User: This site poses a mixed chemical problem: an exposed strand edge whose backbone wants hydrogen-bond partners, flanked by greasy patches and by charges of both signs. The target is thialysine N-epsilon-acetyltransferase isoform X1 from Nematostella vectensis, and the binder is a 69-residue minibinder.
Target sequence: MGDLKSDPGMSSCQFRIRLASADDCEAIHHFIKQLSEDVKMAPGSLQTTAQGLRRDKDYFECLFAEARIPGTAADHPVTWKPVGCVIYLFAFSVYFGRQLNVILVYTDPHYRGKGIGRALMKTVAETATANGIRQVMWTTAESNKSAISFYKSFGATSTPRHRFTLMSEALTLLTEEPEDARFWRENDPICIKNTQPINHTLNGTRCNAHVETDRKRNDRKEVHTKPDENNNILFARK
Starting binder sequence: MSLMARARALLAAAAGLAPDDFSVRIRLYPALVEYAPSDDGRMAVRGTFVLDRETDDGEILRFSATVER

This is the structural model for those sequences.
Amino acid sequence: MGDLKSDPGMSSCQFRIRLASADDCEAIHHFIKQLSEDVKMAPGSLQTTAQGLRRDKDYFECLFAEARIPGTAADHPVTWKPVGCVIYLFAFSVYFGRQLNVILVYTDPHYRGKGIGRALMKTVAETATANGIRQVMWTTAESNKSAISFYKSFGATSTPRHRFTLMSEALTLLTEEPEDARFWRENDPICIKNTQPINHTLNGTRCNAHVETDRKRNDRKEVHTKPDENNNILFARK
Amino acid sequence: MSLMARARALLAAAAGLAPDDFSVRIRLYPALVEYAPSDDGRMAVRGTFVLDRETDDGEILRFSATVER
């Protein structure tokens, strides 16, 4: 794309990309809000907050793009304006092993066409390969034809799939016992607590030596309840 | 070769790791990558990359390298 050429230095802006930390969660959430408005999510439907992102920062990684803003007076310090980000997960494919799952790419509309979005995606790809990860995956709405064309220009391939979501009310209903159900109950609950643990880690679900075995007596399988991957909303600008 | 691949070569050598050691105890990430127009009309790129290596006793050893194009 013509705007991706950086030969004329006067037409390009100075920017940087860095790994975000918990201290960036307000700015990250600002981009999430901007994206939600750009894709016209229903008012009030956005469920995340900056505080929630800070609490849950171990669930995601974020690369943050900032544009350099020259000072307005001599000796004034350079400032850096947040202008975009990419959010991704370290994930695992049962078929391909470790992967990065990109769940958000956003560039401020006033800074599009300057190579920032491409630099963000390139940095994701470099992060994957530098860590021995050979797959980066994401989704986009089928109606977003320009984004699809853009991703295919990287050599990305796509396969349509149904994405199912069990939202909070339906999710809760699935956990409920049937009305009038007559179930026998075990008097002897699963007795793993207060054993002699060798190592206990509950953050990140790491547990040692059979202290986390939870058993149900009637053929019911325990349902894994993990936050699902909502449709990734990716806006890549060249 | 990308900046991050060049940085990984330096960082792995500094950490005493084989070039193809991708253990989950090793994490490499971009701390900062700067893009600036240069006088010749190209984009100058300078990156600072970090390798964290977790030892067997749980200590984190951190190595840093800056490379540029």
How does the starting design sit on it?

Expert: Every outcome and structure here is a prediction model's reading of the interface, not a laboratory measurement. In the starting model, the binder's first strand runs along the target strand F15 to L19, with backbone hydrogen bonds from binder P30, V33 and Y35. The binder's first helix places M4 and R8 against the target helix around E126 to A130. Binder R27 forms a salt bridge with target E61, and the binder loop residue F22 lies against target N131 and G132. This design is the first baseline.

User: Round one combines F22K, in that loop, with Y35F, on the first strand. What happens?

Expert: Predicted binding is reduced, so the baseline stays. In the baseline, F22 makes a backbone hydrogen bond to target R98 and covers N131 and G132, while Y35 pairs with F15 through its backbone and rests on F15 and A119. The model finds no reliable placement for the double mutant, so its new contacts can't be read. A plausible factor is that K22 swaps an aromatic ring for a positive charge close to R98, but the two mutations aren't separated.

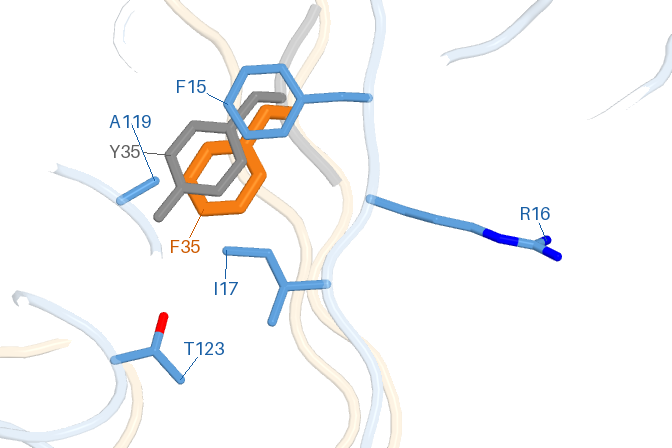
Close-up of Y35F, with the old side chain gray, the new one orange and target residues F15, R16, I17, A119 and T123 blue. These views use one predicted model apiece and draw its polar contacts as dashes; the text goes by what most predictions agree on, which may be fewer bonds.

User: Next, M4N on the helix and L28Q on the first strand?

Expert: This pair is predicted to diminish binding greatly, and it is dropped. M4 covers target E126, T127 and A130; L28 makes a backbone hydrogen bond to N131. The variant's pose is too uncertain to interpret. Both mutations replace greasy side chains with polar ones, which may suit the surface around A130 poorly.

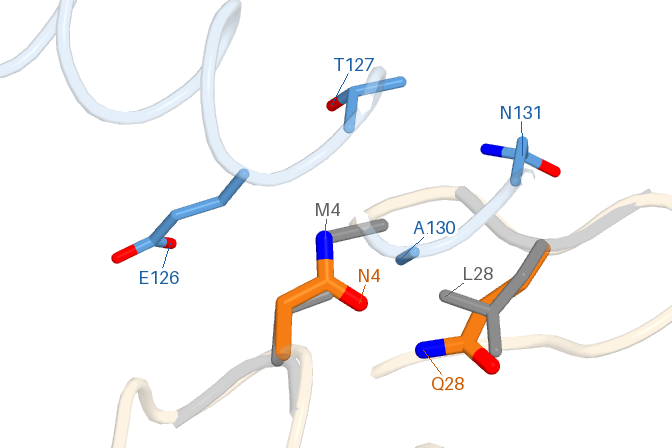
M4N and L28Q laid onto the earlier design's pose, with target E126, T127, A130 and N131 drawn.

User: F22Y with P37E, the latter near the end of the first strand?

Expert: Predicted binding is improved, and both mutations enter the baseline. Y22 keeps the backbone hydrogen bond to R98 and the contact with N131 and G132. P37 touches target S12, C13 and Q14; E37 keeps only Q14. The pose also moves: R27 trades its salt bridge with E61 for contact with F90, Y29 reaches E61 and F90, S2 leaves E126, and P30 loses its backbone bond to L19. These mixed changes don't explain the gain.

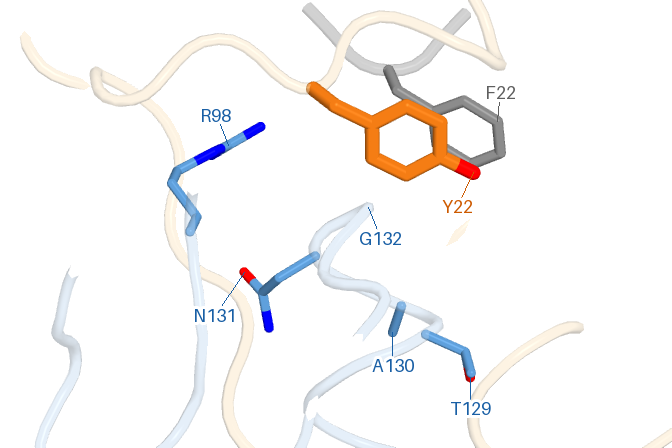
Close-up of F22Y, with target R98, T129, A130, N131 and G132 drawn.

User: And V24A, in the loop, with R42F, on the second strand?

Expert: Predicted binding is essentially unchanged, so the baseline is kept. V24 rests on target R98, whereas A24 only grazes it. R42 lies against F15 and its side chain hydrogen-bonds to the backbone of K114; F42 gives up that bond but contacts Q14, F15 and K114. P30 also loses T127 as the pose moves. The aromatic contact may offset the lost hydrogen bond.

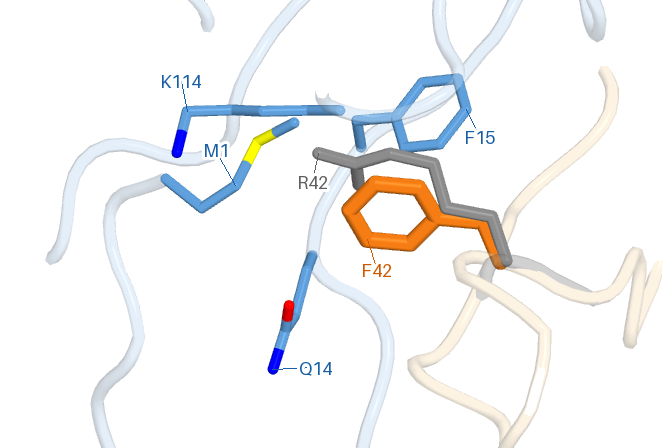
Close-up of R42F, the old binder laid onto the new pose, with target M1, Q14, F15 and K114 drawn.

User: Position 42 again, now R42P, together with A31L on the first strand?

Expert: The pair scores above the baseline and is carried forward. Residue 31 pairs with target L19 through its backbone either way, but L31 adds side-chain contact with L19. P42 still touches F15 and gains G115, while the hydrogen bond to K114's backbone disappears. Y29 lets go of E61 and F90. Greasy leucine meeting greasy L19 is a likely contributor, though R42P could share the credit.

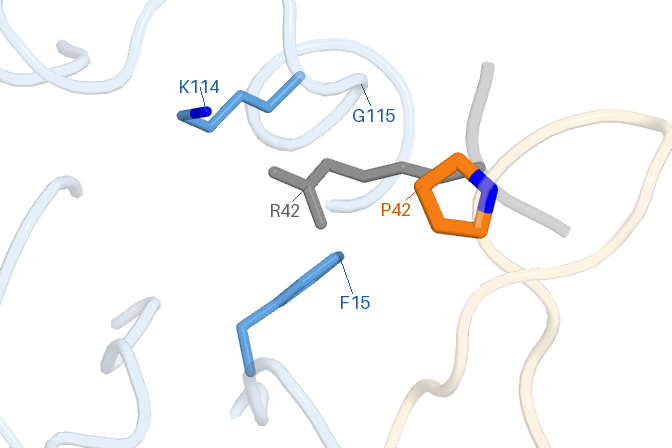
Close-up of R42P, with target F15, K114 and G115 drawn.

User: What about Y22I with E37D?

Expert: There is a large predicted loss, and the baseline stands. Y22 covers target A130, N131 and G132 and makes its backbone bond to R98; I22 keeps only a faint touch on R98. E37 rests on Q14, while D37 makes slight contact with S12 and C13. V24 also leaves R98, although Y29 regains E61 and F90. Isoleucine lacks tyrosine's aromatic ring, which may be what this patch misses, but E37D could contribute.

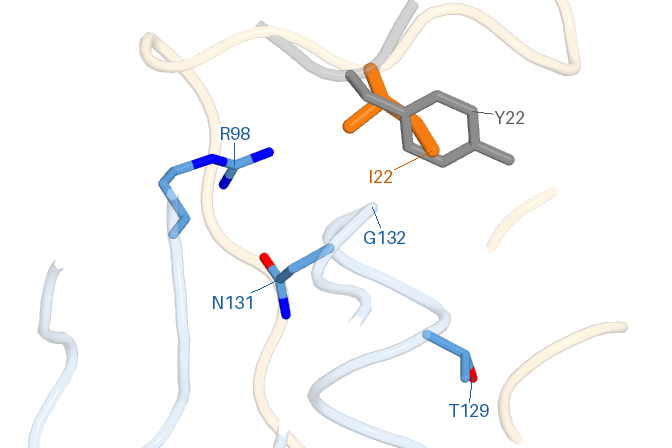
Close-up of Y22I, the old binder laid onto the new pose, with target R98, T129, N131 and G132 drawn.

User: V33Y on the first strand, with D57Q in a distant loop?

Expert: Predicted binding is reduced, and neither mutation is kept. V33 contributes a backbone pairing with target I17. Y33 keeps it, adds side-chain contact with I17 and T123, and hydrogen-bonds to E126. Position 57 has no lasting target contact before or after. Y29 gains F90, and Y35 loses a hydrogen bond to T123. On contacts alone Y33 looks busier, so they don't account for the loss.

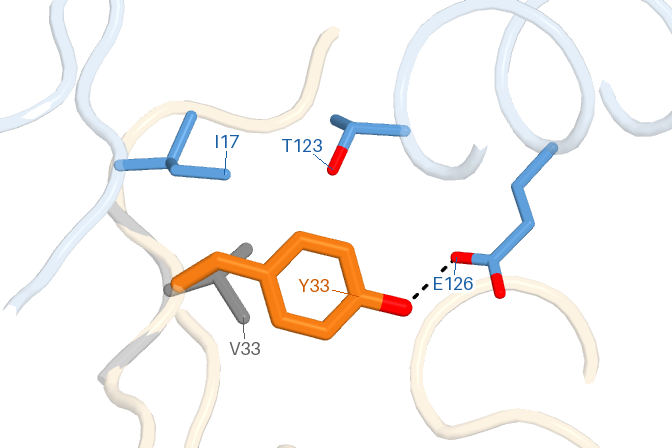
Close-up of V33Y, the old binder laid onto the new pose, with target I17, T123 and E126 drawn.

User: V45H on the second strand and E68R near the end of the third?

Expert: This combination scores far below the baseline and is set aside. Neither V45 nor E68 holds onto the target in the baseline. H45 only brushes C13, and R68 still touches nothing consistently. Y35 loses its hydrogen bond to T123 as the pose moves. That seems too little to explain so large a drop, and the contacts don't show which mutation matters.

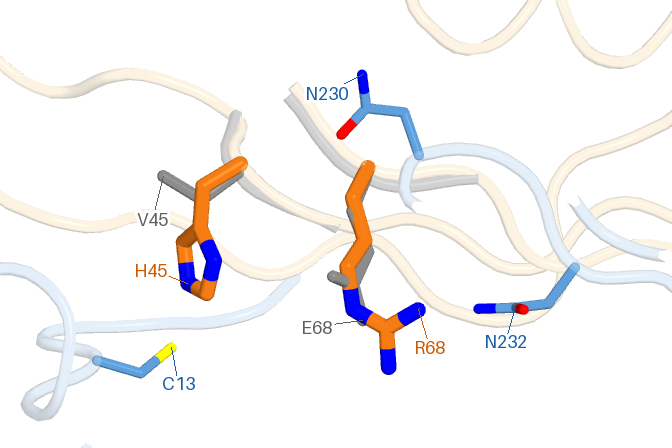
Close-up of E68R and V45H, the old binder laid onto the new pose, with target C13, N230 and N232 drawn.

User: E34H on the first strand, with E54N on the second?

Expert: Predicted binding falls sharply, so the baseline remains. E34 lies against target C13; E54 has no lasting contact with the target. The model can't place the variant with confidence, leaving no new contacts to compare. Both mutations remove a negative charge, which may matter, but the pair doesn't show where.

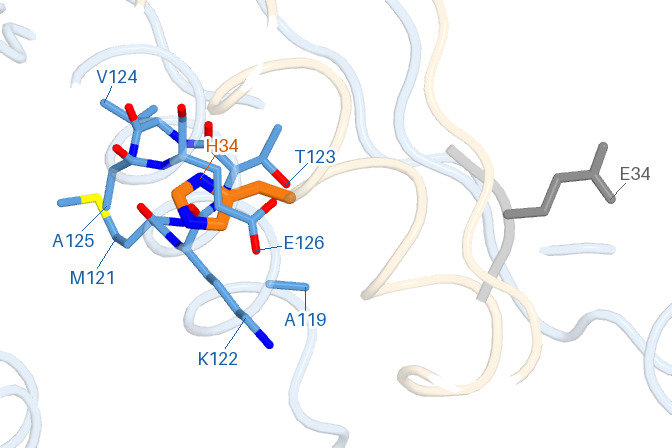
Close-up of E34H laid onto the earlier design's pose, with target A119, M121, K122, T123, V124, A125 and E126 drawn.

User: Does E34D, which retains the charge, behave differently when joined with E59I on the third strand?

Expert: No: the predicted loss is again large, and the baseline holds. The starting contact is the same, E34 against target C13, and E59 has no steady contact of its own. Once more the variant's placement is unreliable. D34 is shorter but still negative, so keeping the charge there doesn't rescue this pair. E59I may be the cause instead, since it turns a charged residue greasy.

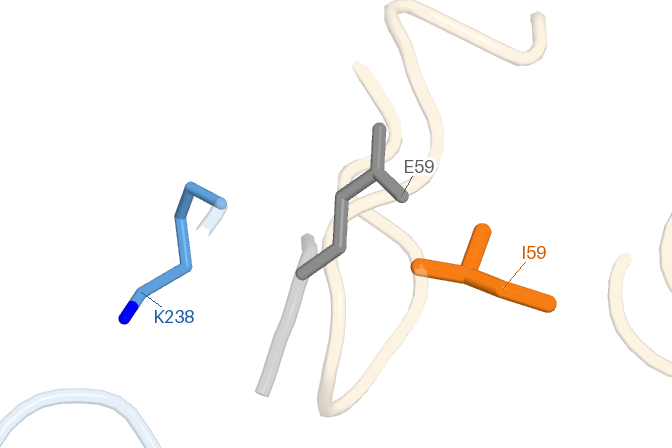
Close-up of E59I laid onto the earlier design's pose, with target K238 drawn.

User: R27Y and L31M, both on the first strand?

Expert: They are predicted to diminish binding, and the baseline is retained. Y27 still touches target F90, as R27 does. M31 keeps the backbone pairing with L19 but loses the side-chain contact that L31 makes there. That lost greasy contact is one likely reason; the removal of R27's positive charge can't be ruled out.

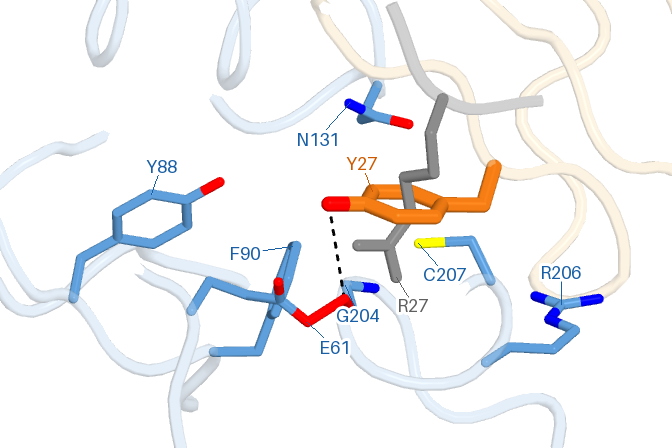
Close-up of R27Y, with target E61, Y88, F90, N131, G204, R206 and C207 drawn.

User: L31R with Y35H?

Expert: The pair scores below the baseline and isn't adopted. R31 keeps the backbone pairing with target L19 but not the side-chain contact. Y35 pairs with Q14 and F15 through its backbone, covers F15, I17 and A119, and hydrogen-bonds to T123; H35 merely skims C13, Q14 and F15. Y29 picks up E61 and F90, evidently without making up the difference. Charged arginine is a poor match for greasy L19, and smaller histidine covers less than tyrosine, so either could contribute.

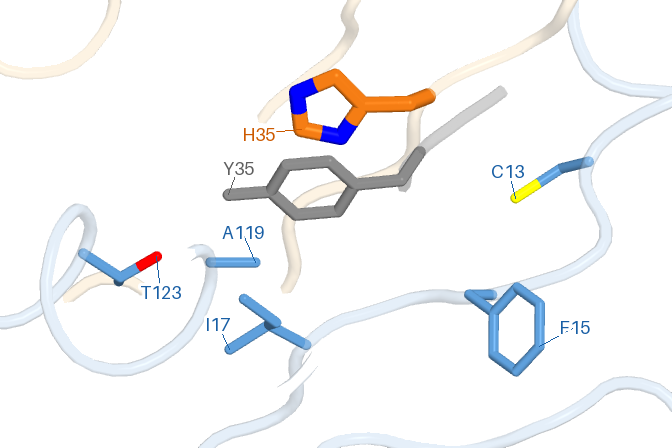
Close-up of Y35H, with target C13, F15, I17, A119 and T123 drawn.

User: L31E with E59F?

Expert: A large predicted loss follows, and the baseline is untouched. L31 makes the backbone pairing and greasy contact with target L19, while E59 is not in steady contact. The variant has no dependable pose. Putting a negative charge where leucine meets L19 is a reasonable suspect, although E59F travels with it.

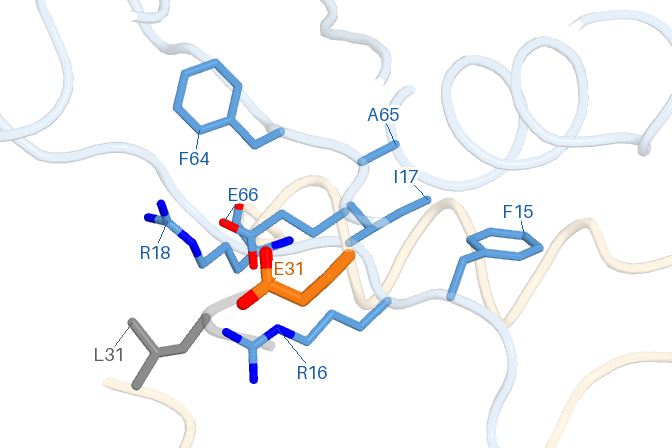
Close-up of L31E laid onto the earlier design's pose, with target F15, R16, I17, R18, F64, A65 and E66 drawn.

User: L32F on the first strand, with D57N in the loop?

Expert: Predicted binding is reduced, so L32 and D57 stay. L32 rests on target R16 and R18, whereas F32 touches only R18. Position 57 again lacks a lasting contact in either version. The lost contact with R16 may contribute, but D57N isn't tested apart.

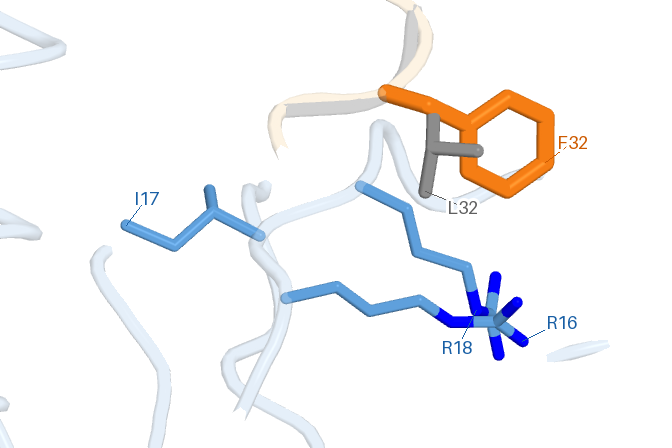
Close-up of L32F, the old binder laid onto the new pose, with target R16, I17 and R18 drawn.

User: V33W with G58Q on the third strand?

Expert: It scores far below the baseline, which doesn't change. V33 pairs with target I17 through its backbone, and G58 has no consistent contact with the target. The variant can't be placed reliably. Tryptophan is much larger than valine and may be hard to accommodate, though G58Q could also be responsible.

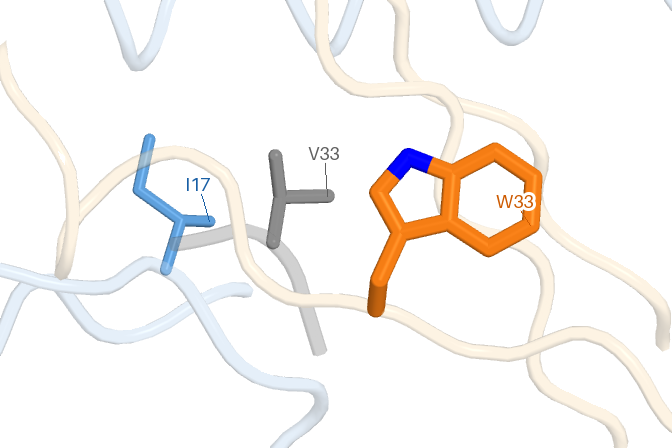
Close-up of V33W laid onto the earlier design's pose, with target I17 drawn.

User: A12L on the helix and V24S in the loop?

Expert: This pair is predicted to boost binding, and both mutations join the baseline. Residue 12 has no steady target contact as alanine or leucine. V24 rests on target R98, while S24 just grazes it. The pose moves somewhat, but the visible contacts don't explain the gain.

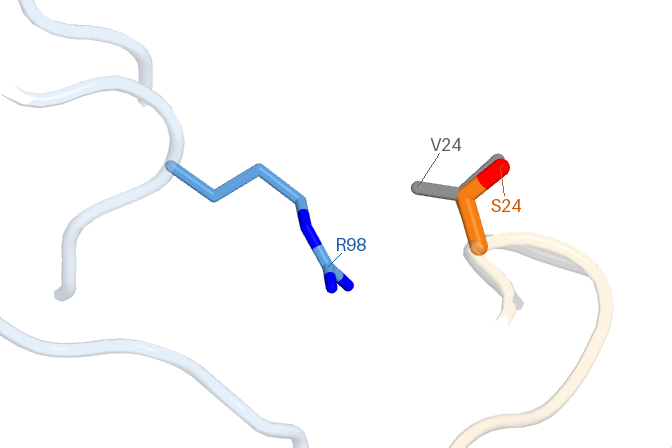
Close-up of V24S, the old binder laid onto the new pose, with target R98 drawn.

User: P30H on the first strand, with E54D on the second?

Expert: The predicted loss is large, and the baseline is kept. P30 covers target L63, T123 and T127. In a distinctly different pose, H30 lies on R16 instead, and D54 forms a salt bridge with R217. That new bridge evidently doesn't compensate. Replacing greasy proline with polar histidine may cost the contact with L63, but the mutations remain entangled.

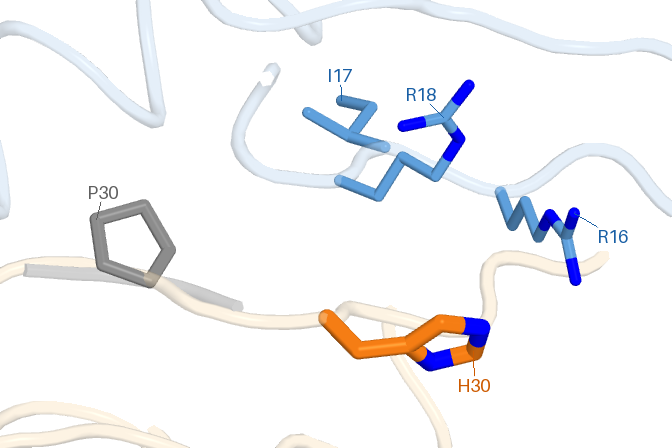
Close-up of P30H, the old binder laid onto the new pose, with target R16, I17 and R18 drawn.

User: Position 28 returns as L28V, with S64T on the third strand?

Expert: There is a predicted gain, and both mutations are carried forward. V28 keeps the backbone hydrogen bond to target N131 and adds side-chain contact with A130. Residue 64 has no steady contact in either form. R27 also regains its salt bridge with E61. That pairing of opposite charges may help, as may V28's greasy contact.

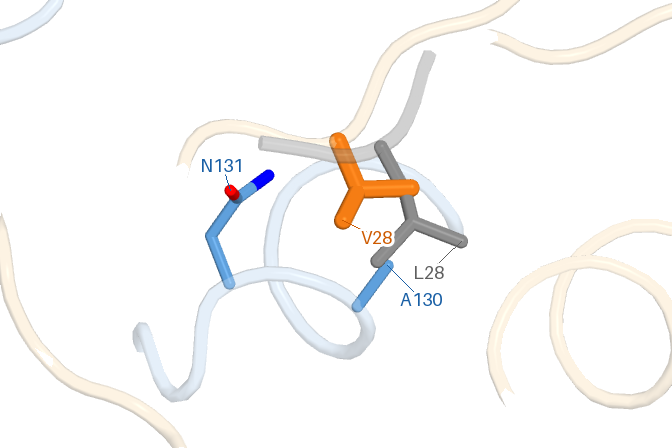
Close-up of L28V, with target A130 and N131 drawn.

User: Which design stands best overall, and how does it compare with the start?

Expert: It is the baseline from that L28V and S64T round, carrying A12L, F22Y, V24S, L28V, A31L, P37E, R42P and S64T. Its predicted binding is far above the start's, and its modelled interface is confident.
Final binder sequence: MSLMARARALLLAAAGLAPDDYSSRIRVYPLLVEYAESDDGPMAVRGTFVLDRETDDGEILRFTATVER

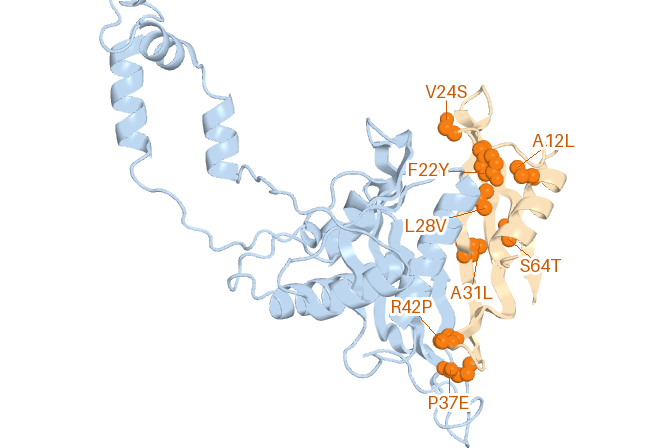
The whole final complex, target pale blue and binder pale orange, with the side chains that differ from the start as orange spheres.

User: So what does this target want from a binder?

Expert: The predictions favor a first strand that pairs with target F15, I17 and L19 and carries mostly greasy side chains. Leucine is the favored choice at 31, against L19; methionine, arginine and glutamate all appear in losing pairs. Valine suits 33, where tyrosine and tryptophan both come with losses. Leucine at 32 and proline at 30 are worth keeping, since L32F and P30H each accompany a decline. At 28, valine belongs to a gain and polar glutamine to a large loss.

Aromatic side chains seem to suit two places. Tyrosine or phenylalanine at 22 sits by N131 and G132, with tyrosine in the better design, while lysine and isoleucine appear in losing pairs. Tyrosine at 35 covers F15, I17 and A119, and neither phenylalanine nor histidine is seen to replace it successfully.

For charge, keep arginine at 27, where it can meet E61, and glutamate at 34. On the helix, keep greasy M4 over E126, T127 and A130; R8, which hydrogen-bonds to A130's backbone, is never varied.

Some positions look more forgiving. Position 42 accepts proline in a gain and phenylalanine without a clear change, and 24 tolerates small residues despite weaker contact with R98. At 37, glutamate joins a gain and aspartate a large loss.

Avoid putting polar or charged residues against the greasy patches, swapping in bulk at 33, or assuming that positions without target contact are free to change: mutations at 45, 54, 57, 58, 59 and 68 all accompany losses. Every round changes two residues, so these are leads for single-mutation tests, not settled rules.